Minibinder design against a Clostridium Spo0A homolog

The target is a Clostridium homolog of stage 0 sporulation protein A (Spo0A), possibly a single domain of it. Its site combines an exposed, largely hydrophobic strand with polar and charged residues on the neighbouring helices and loops.

Target sequence: MKKKILVVDDSSYMRMFLTKIIKKTDKYLVFDAPEKDYAIDVFNTVKPDIVTLDLDISENRWGGMEVLTEMIKINPETVVIIITASGDESIKEECMKLGAKNYIKKPVDTGVLLKTIEQYL

The binder has 93 residues and faces the site with its strands and loops.

Starting design: NEEEEEFSEEVKEVFEDEPYSYDEEDGIYEVELTLKDKNGNPIEVELFLKFQDGSLHAAAQAEDGDSYIYFKSSKGADFDKLLEKIKEAFSEQ

Predicted complex (target, then binder):
Amino acid sequence: MKKKILVVDDSSYMRMFLTKIIKKTDKYLVFDAPEKDYAIDVFNTVKPDIVTLDLDISENRWGGMEVLTEMIKINPETVVIIITASGDESIKEECMKLGAKNYIKKPVDTGVLLKTIEQYL
Amino acid sequence: NEEEEEFSEEVKEVFEDEPYSYDEEDGIYEVELTLKDKNGNPIEVELFLKFQDGSLHAAAQAEDGDSYIYFKSSKGADFDKLLEKIKEAFSEQ
């Protein structure tokens, strides 16, 4: 069974971009979600091995942190990789304390993304 | 409870000839579907099923394709509607 990746970002461009990069490897099943409630529904239904998560998915920075906290609470083994334009060091530290495994600042380098995903599998 | 038992029975009935696994801890069925696309060629679809809060939740993705759907029933487990959505997304009819 292929490993499962869930892409959470409110930008349809970013969801399509990340999905295409990841699907091109032919190694993963890829799901996506544009907002918190949909993301949690998909997360509970497919139990992804990795989540890529944008912090600003509900027009505020805290929406992504709520998703992170909920996903780790549901399944502490889930690897959450933060991918976001927000670069504040205090926010990065808080995400890591909440259980995120990595933090990537946009714009996303394809090679860095794929290497980061493979690192946790 | 009785709804969860009915869900499990229906999964086994609806998908009786399809390979599946069940994650008892999370209540998730993973079903491997073989369907036919618009040209009659076989396609493999991974289907994930969960009954949660009185509703059927389902996610389906073709292993080789770009097609992906998510389905949530309004109340109860609506396998007829789920199958309709799967056929619309992955089959010729």

All structures and binding outcomes here are computed predictions, and none is measured experimentally. Each mutant is made from the working design, meaning the best so far, and compared with it. Substitutions are always in the binder.

1. The E32D+F48M mutant shows much poorer predicted binding. Binder F48, on strand 3, lies against target K4, L29, F31 and V46, whereas methionine keeps only the last two. Binder position 32 just grazes target M1 either way. Losing the broad aromatic ring is the likelier cause, though the two substitutions are not tested separately.

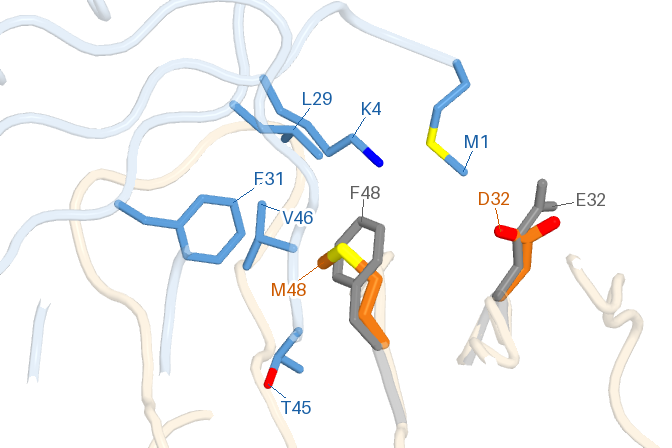
F48M and E32D near target M1, K4, L29, F31 and V46, with old side chains gray, new ones orange and target residues blue. In every panel, a dashed line is a polar contact in that particular model; some don't hold up in repeat predictions, and the text doesn't count them.

2. For D26E+I28A+E63N, the computed verdict is a large loss. Beforehand, binder loop residue D26 forms a salt bridge with target K47, while binder I28 and E63 sit at the fringe of the interface. The mutant cannot be placed reliably on the target, so its contacts cannot show which substitution is responsible.

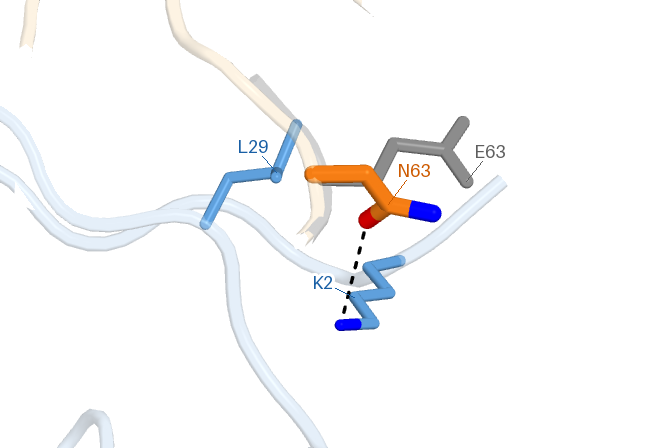
E63N with target K2 and L29.

3. By the model's reckoning, Q61E is a weaker binder than the working design. On strand 4, glutamate keeps the glutamine's hydrogen bond to the backbone of target V30, adds a salt bridge with target K23 and rests against target L29 and F31. Binder A62 also gains a backbone bond to that lysine, but binder Y70 loses its hydrogen bonds to target D41 and T45. Placing a charge beside hydrophobic residues may cost more than the salt bridge returns.

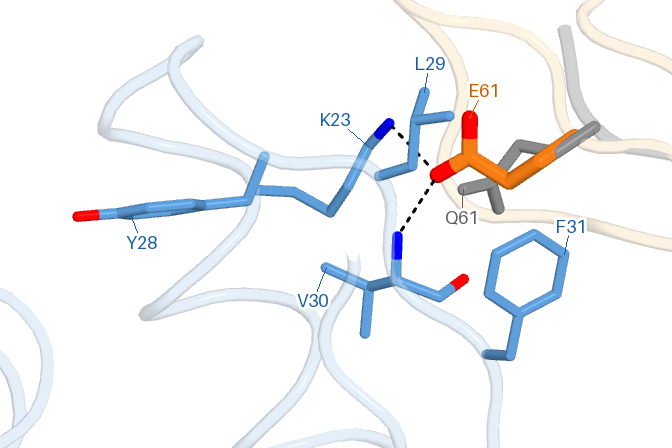
Q61E with target K23, L29, V30 and F31.

4. Against the target, the Q52H+A58L form is predicted to perform far worse than the working design. Binder Q52 and A58 make only glancing contact with target N44 and T45, respectively, and the mutant has no dependable bound arrangement. Leucine may be too bulky for this spot on strand 4, but the histidine could also contribute.

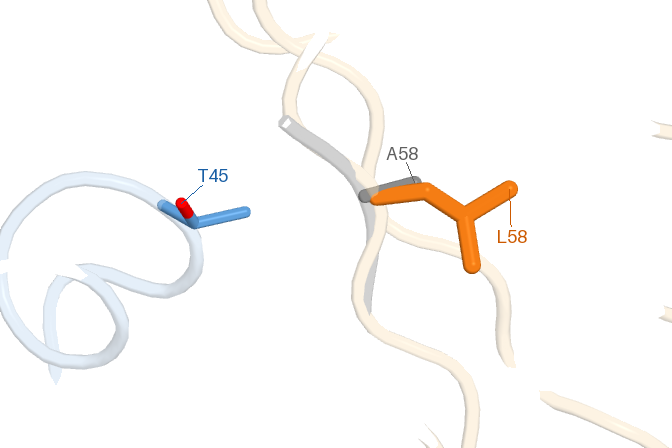
A58L beside target T45.

5. D26S seems to leave predicted affinity intact. Serine gives up the salt bridge with target K47 and scarcely reaches that residue, and binder Y70 loses its bond to the backbone of target D41. Neither interaction appears essential, perhaps because water competes well for polar groups at the rim. The working design keeps its aspartate.

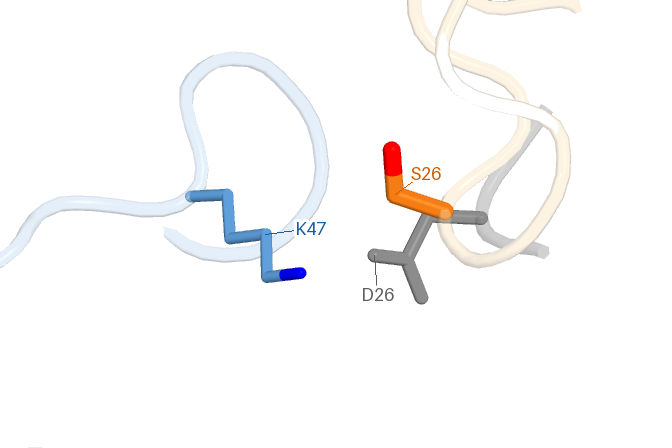
D26S beside target K47.

6. The A59Y mutant shows much poorer modelled binding. Binder A59, on strand 4, sits directly against target F31, and with tyrosine there the model finds no convincing complex. A methyl group probably lets the sheet approach the target's ring closely, leaving no room for a large side chain.

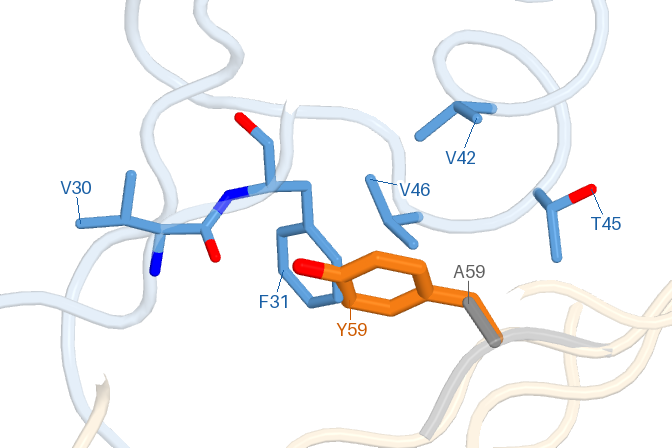
A59Y laid onto the earlier design's pose, with target V30, F31, V42, T45 and V46.

7. The predicted verdict on Q61F is a large loss. Phenylalanine cannot make the glutamine's side-chain hydrogen bond to the backbone of target V30, and the mutant's placement is uncertain. Taken with Q61E, this suggests that the position suits a neutral, polar side chain despite its hydrophobic neighbours.

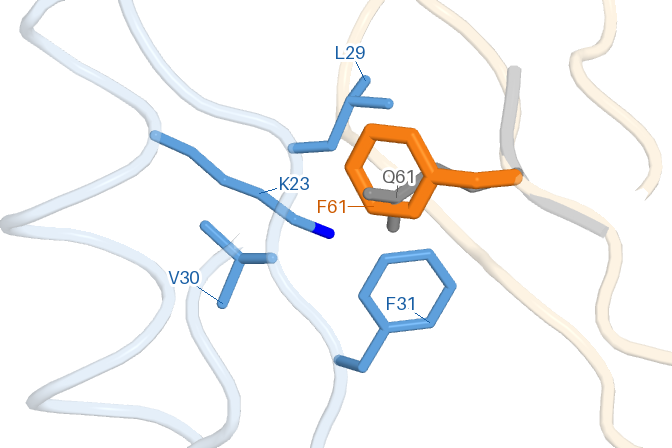
Q61F with target K23, L29, V30 and F31.

8. The model rates E46F+G65S+Y68S a stronger binder than the working design. On strand 3, phenylalanine replaces a charged side chain against hydrophobic target M1 and L29. Binder S68 still touches target F31, and the backbone bond to target K23 from binder position 65 gives way to one from A62. Binder E63 gains a salt bridge with target K2, and binder D64 no longer sits near the like charge of target D26, although binder Y70 loses its hydrogen bonds to target D41 and T45. Better hydrophobic and charge matching may explain the gain, but no single substitution can be credited. All three are carried forward.

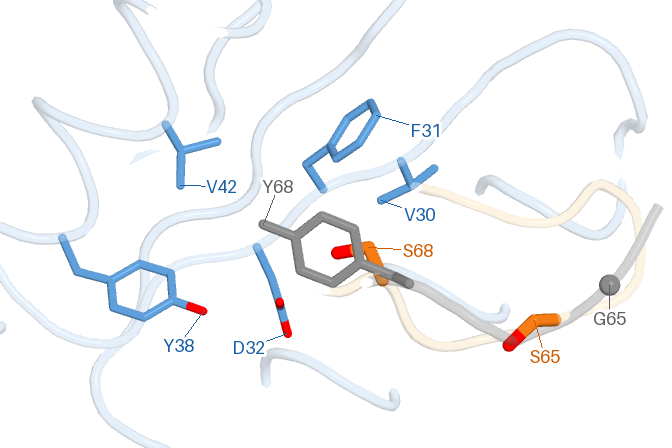
Y68S and G65S with target V30, F31, D32 and Y38.

9. In the model, the I28H+D66T form performs on a par with the working design. Histidine keeps the isoleucine's contact with target K47, adds one with target V46 and bonds to the backbone of target T45. Threonine settles against target M16 and K20, on a helix the aspartate only brushes. Further polar contacts appear, while the salt bridge to target K2 goes. The added contacts bring no clear benefit, and neither substitution is kept.

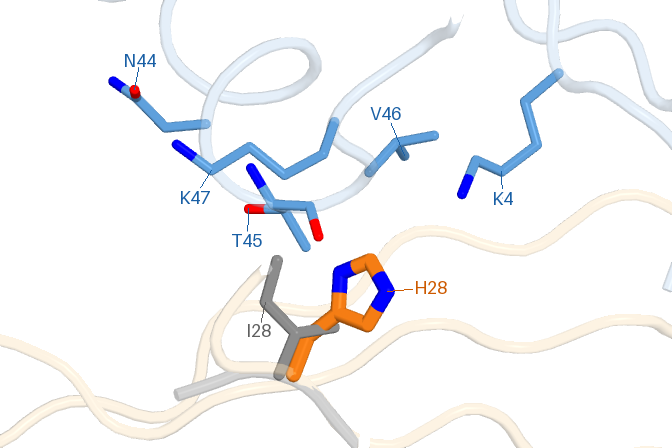
I28H with target T45, V46 and K47.

10. E63Q appears to leave computed affinity unchanged. The amide removes both a salt bridge with target K2 and a repulsion from target D26, while the backbone bond to target K23 persists. The two charge effects plausibly cancel, and the working design retains E63.

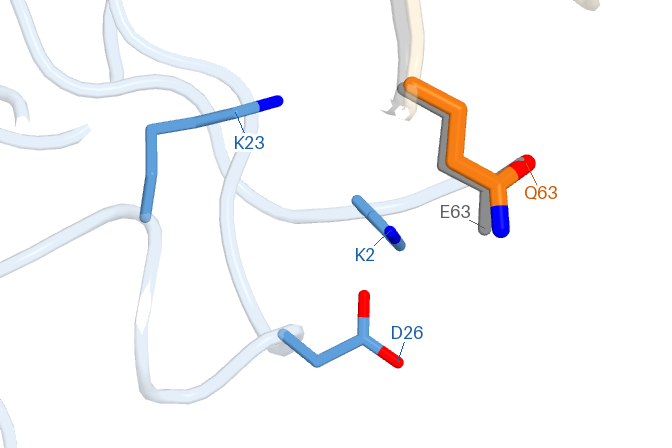
E63Q with target K2, K23 and D26.

11. The Q61R+E63N+Y70L mutant shows poorer predicted binding. Arginine still bonds to the backbone of target V30, but it loses contact with target L29 and brings a positive charge close to target K23, whose bond to binder A62 disappears. Asparagine drops both charge interactions of binder E63, and leucine covers the same target residues as the tyrosine. Repulsion at binder position 61 is a reasonable suspect, though it is not isolated.

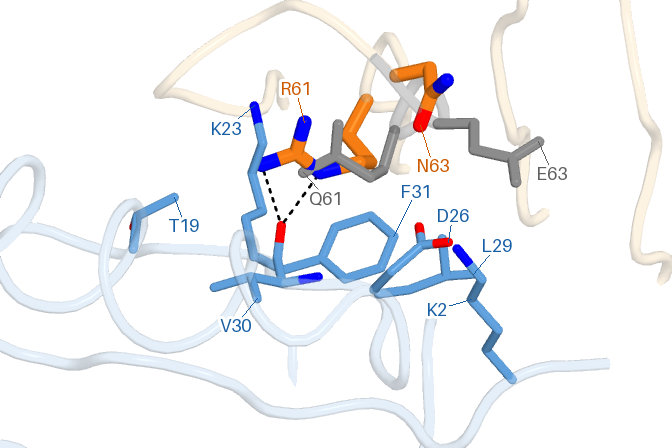
Q61R and E63N with target K2, K23, D26, L29, V30 and F31.

12. For F46V, the computed verdict is a gain. Valine stays against target L29 and lets go of target M1. Elsewhere, binder S68 gains hydrogen bonds with target D32 and binder D66 meets target M16, while binder E63 loses its links to target K2 and K23. Valine favors strands, and its smaller size may let the sheet seat better than phenylalanine does. F46V joins the working design.

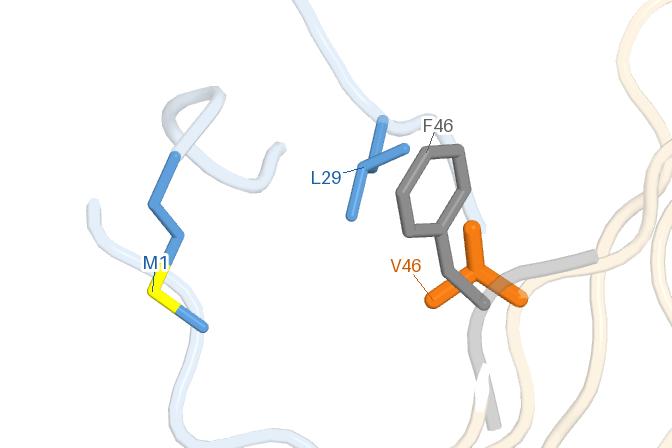
F46V with target M1 and L29.

13. By the model's reckoning, A60V+E63D is as good a binder as the working design. Binder position 60 hardly meets target F31 with either side chain. The shorter aspartate avoids the like charge of target D26 but only skims target K23, and binder F48 picks up contact with target T45. Both substituted side chains seem peripheral, and neither is adopted.

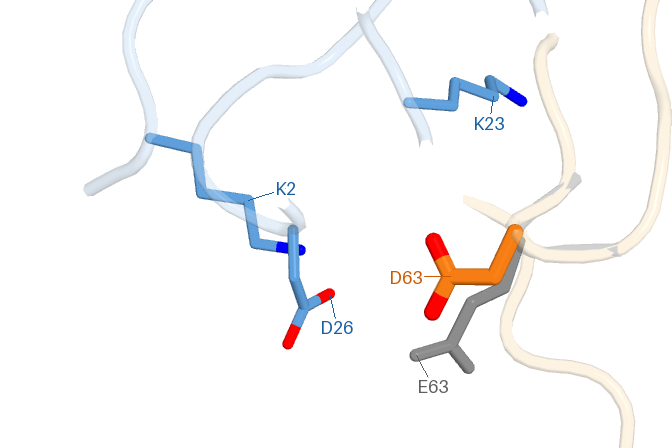
E63D with target K2, K23 and D26.

14. Against the target, the A58K form is expected to perform far worse than the working design. The alanine has only marginal contact with target T45, and no reliable complex emerges with lysine, so contacts do not explain the loss. Since the mutant containing A58L also fares badly, a larger residue here may disturb the binder's own packing.

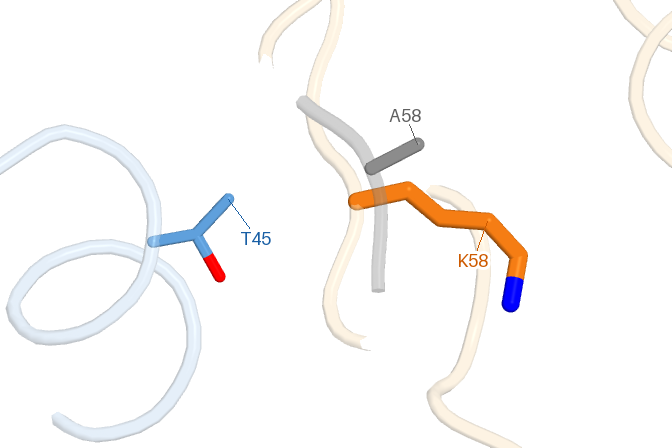
A58K beside target T45.

15. K50Y+S68N seems to diminish predicted affinity sharply. In the working design, binder K50 bonds to the backbone of target N44, and binder S68 touches target F31 while hydrogen bonding to both backbone and side chain of target D32. The mutant cannot be positioned with confidence. Asparagine may not fit the serine's close network, or tyrosine may crowd the end of the target helix.

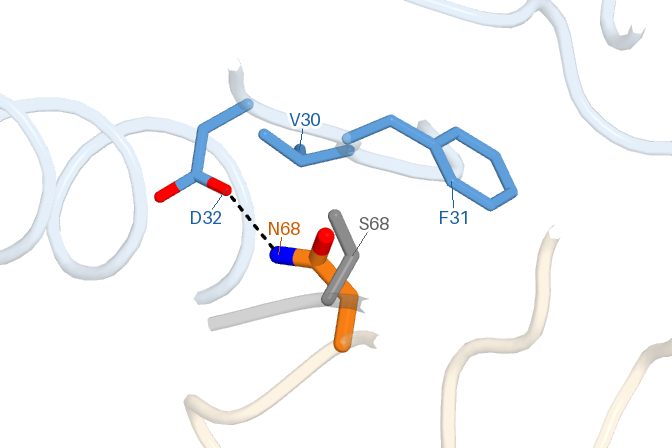
S68N with target V30, F31 and D32.

16. The H57V+Y70L mutant shows better predicted binding. On strand 5, leucine preserves the tyrosine's contacts with target Y38, D41 and V42, while binder position 57 remains only lightly in touch with target T45. Binder I28, F48 and K50 now all close onto that threonine, and K50 gives up its bond to target N44. Smaller side chains may allow a snugger fit against the helix. Y70L also occurs in the losing mutant 11, so its own contribution is unresolved. Both substitutions are kept.

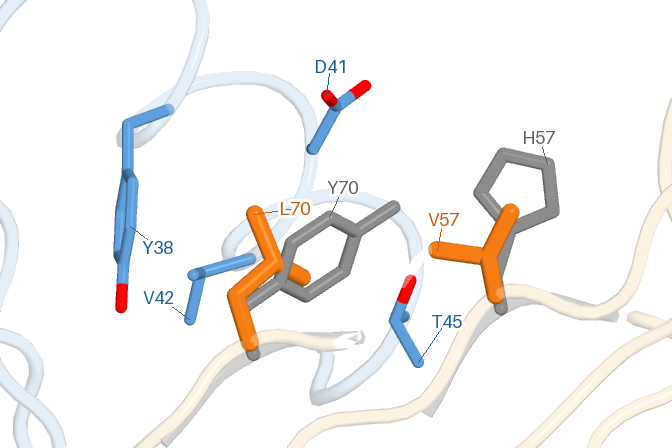
Y70L and H57V with target Y38, D41, V42 and T45.

The best design overall is mutant 16, which carries E46V+H57V+G65S+Y68S+Y70L relative to the start. It is predicted to bind far better than the starting design, and its interface is modelled with confidence.

Final design: NEEEEEFSEEVKEVFEDEPYSYDEEDGIYEVELTLKDKNGNPIEVVLFLKFQDGSLVAAAQAEDSDSSILFKSSKGADFDKLLEKIKEAFSEQ

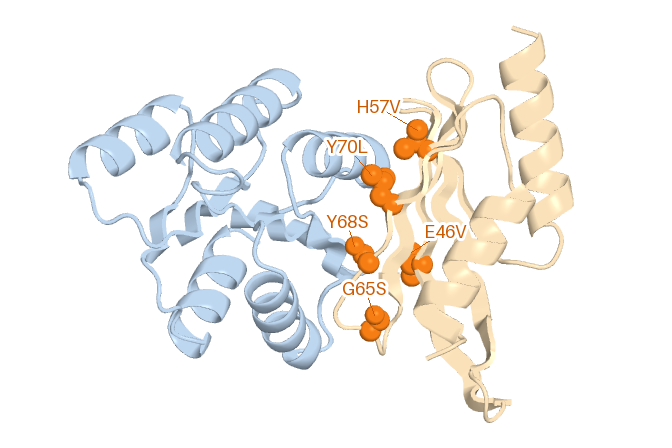
The whole final complex, with the target pale blue, the binder pale orange and side chains that differ from the start as orange spheres.

Against this target, the predictions favor a compact hydrophobic face over target L29 and F31. On the binder, that means an aromatic ring at 48, alanine at 59 and a modest hydrophobic residue such as valine at 46. Neutral glutamine at binder 61 bonds to the backbone of target V30, and serine at binder 68 pairs with target D32. Along the helix from target Y38 to T45, the favored combination is binder L70 with V57, while binder K72 keeps a salt bridge to target D41 that no mutant tests.

The predictions disfavor bulk at binder 58 or 59, a charge or an aromatic ring at 61, and replacing K50 and S68 together with tyrosine and asparagine. Adding or removing rim contacts, as with D26S, E63Q or I28H+D66T, changes little, so the fit of the central sheet appears to matter more than extra interactions at its edges.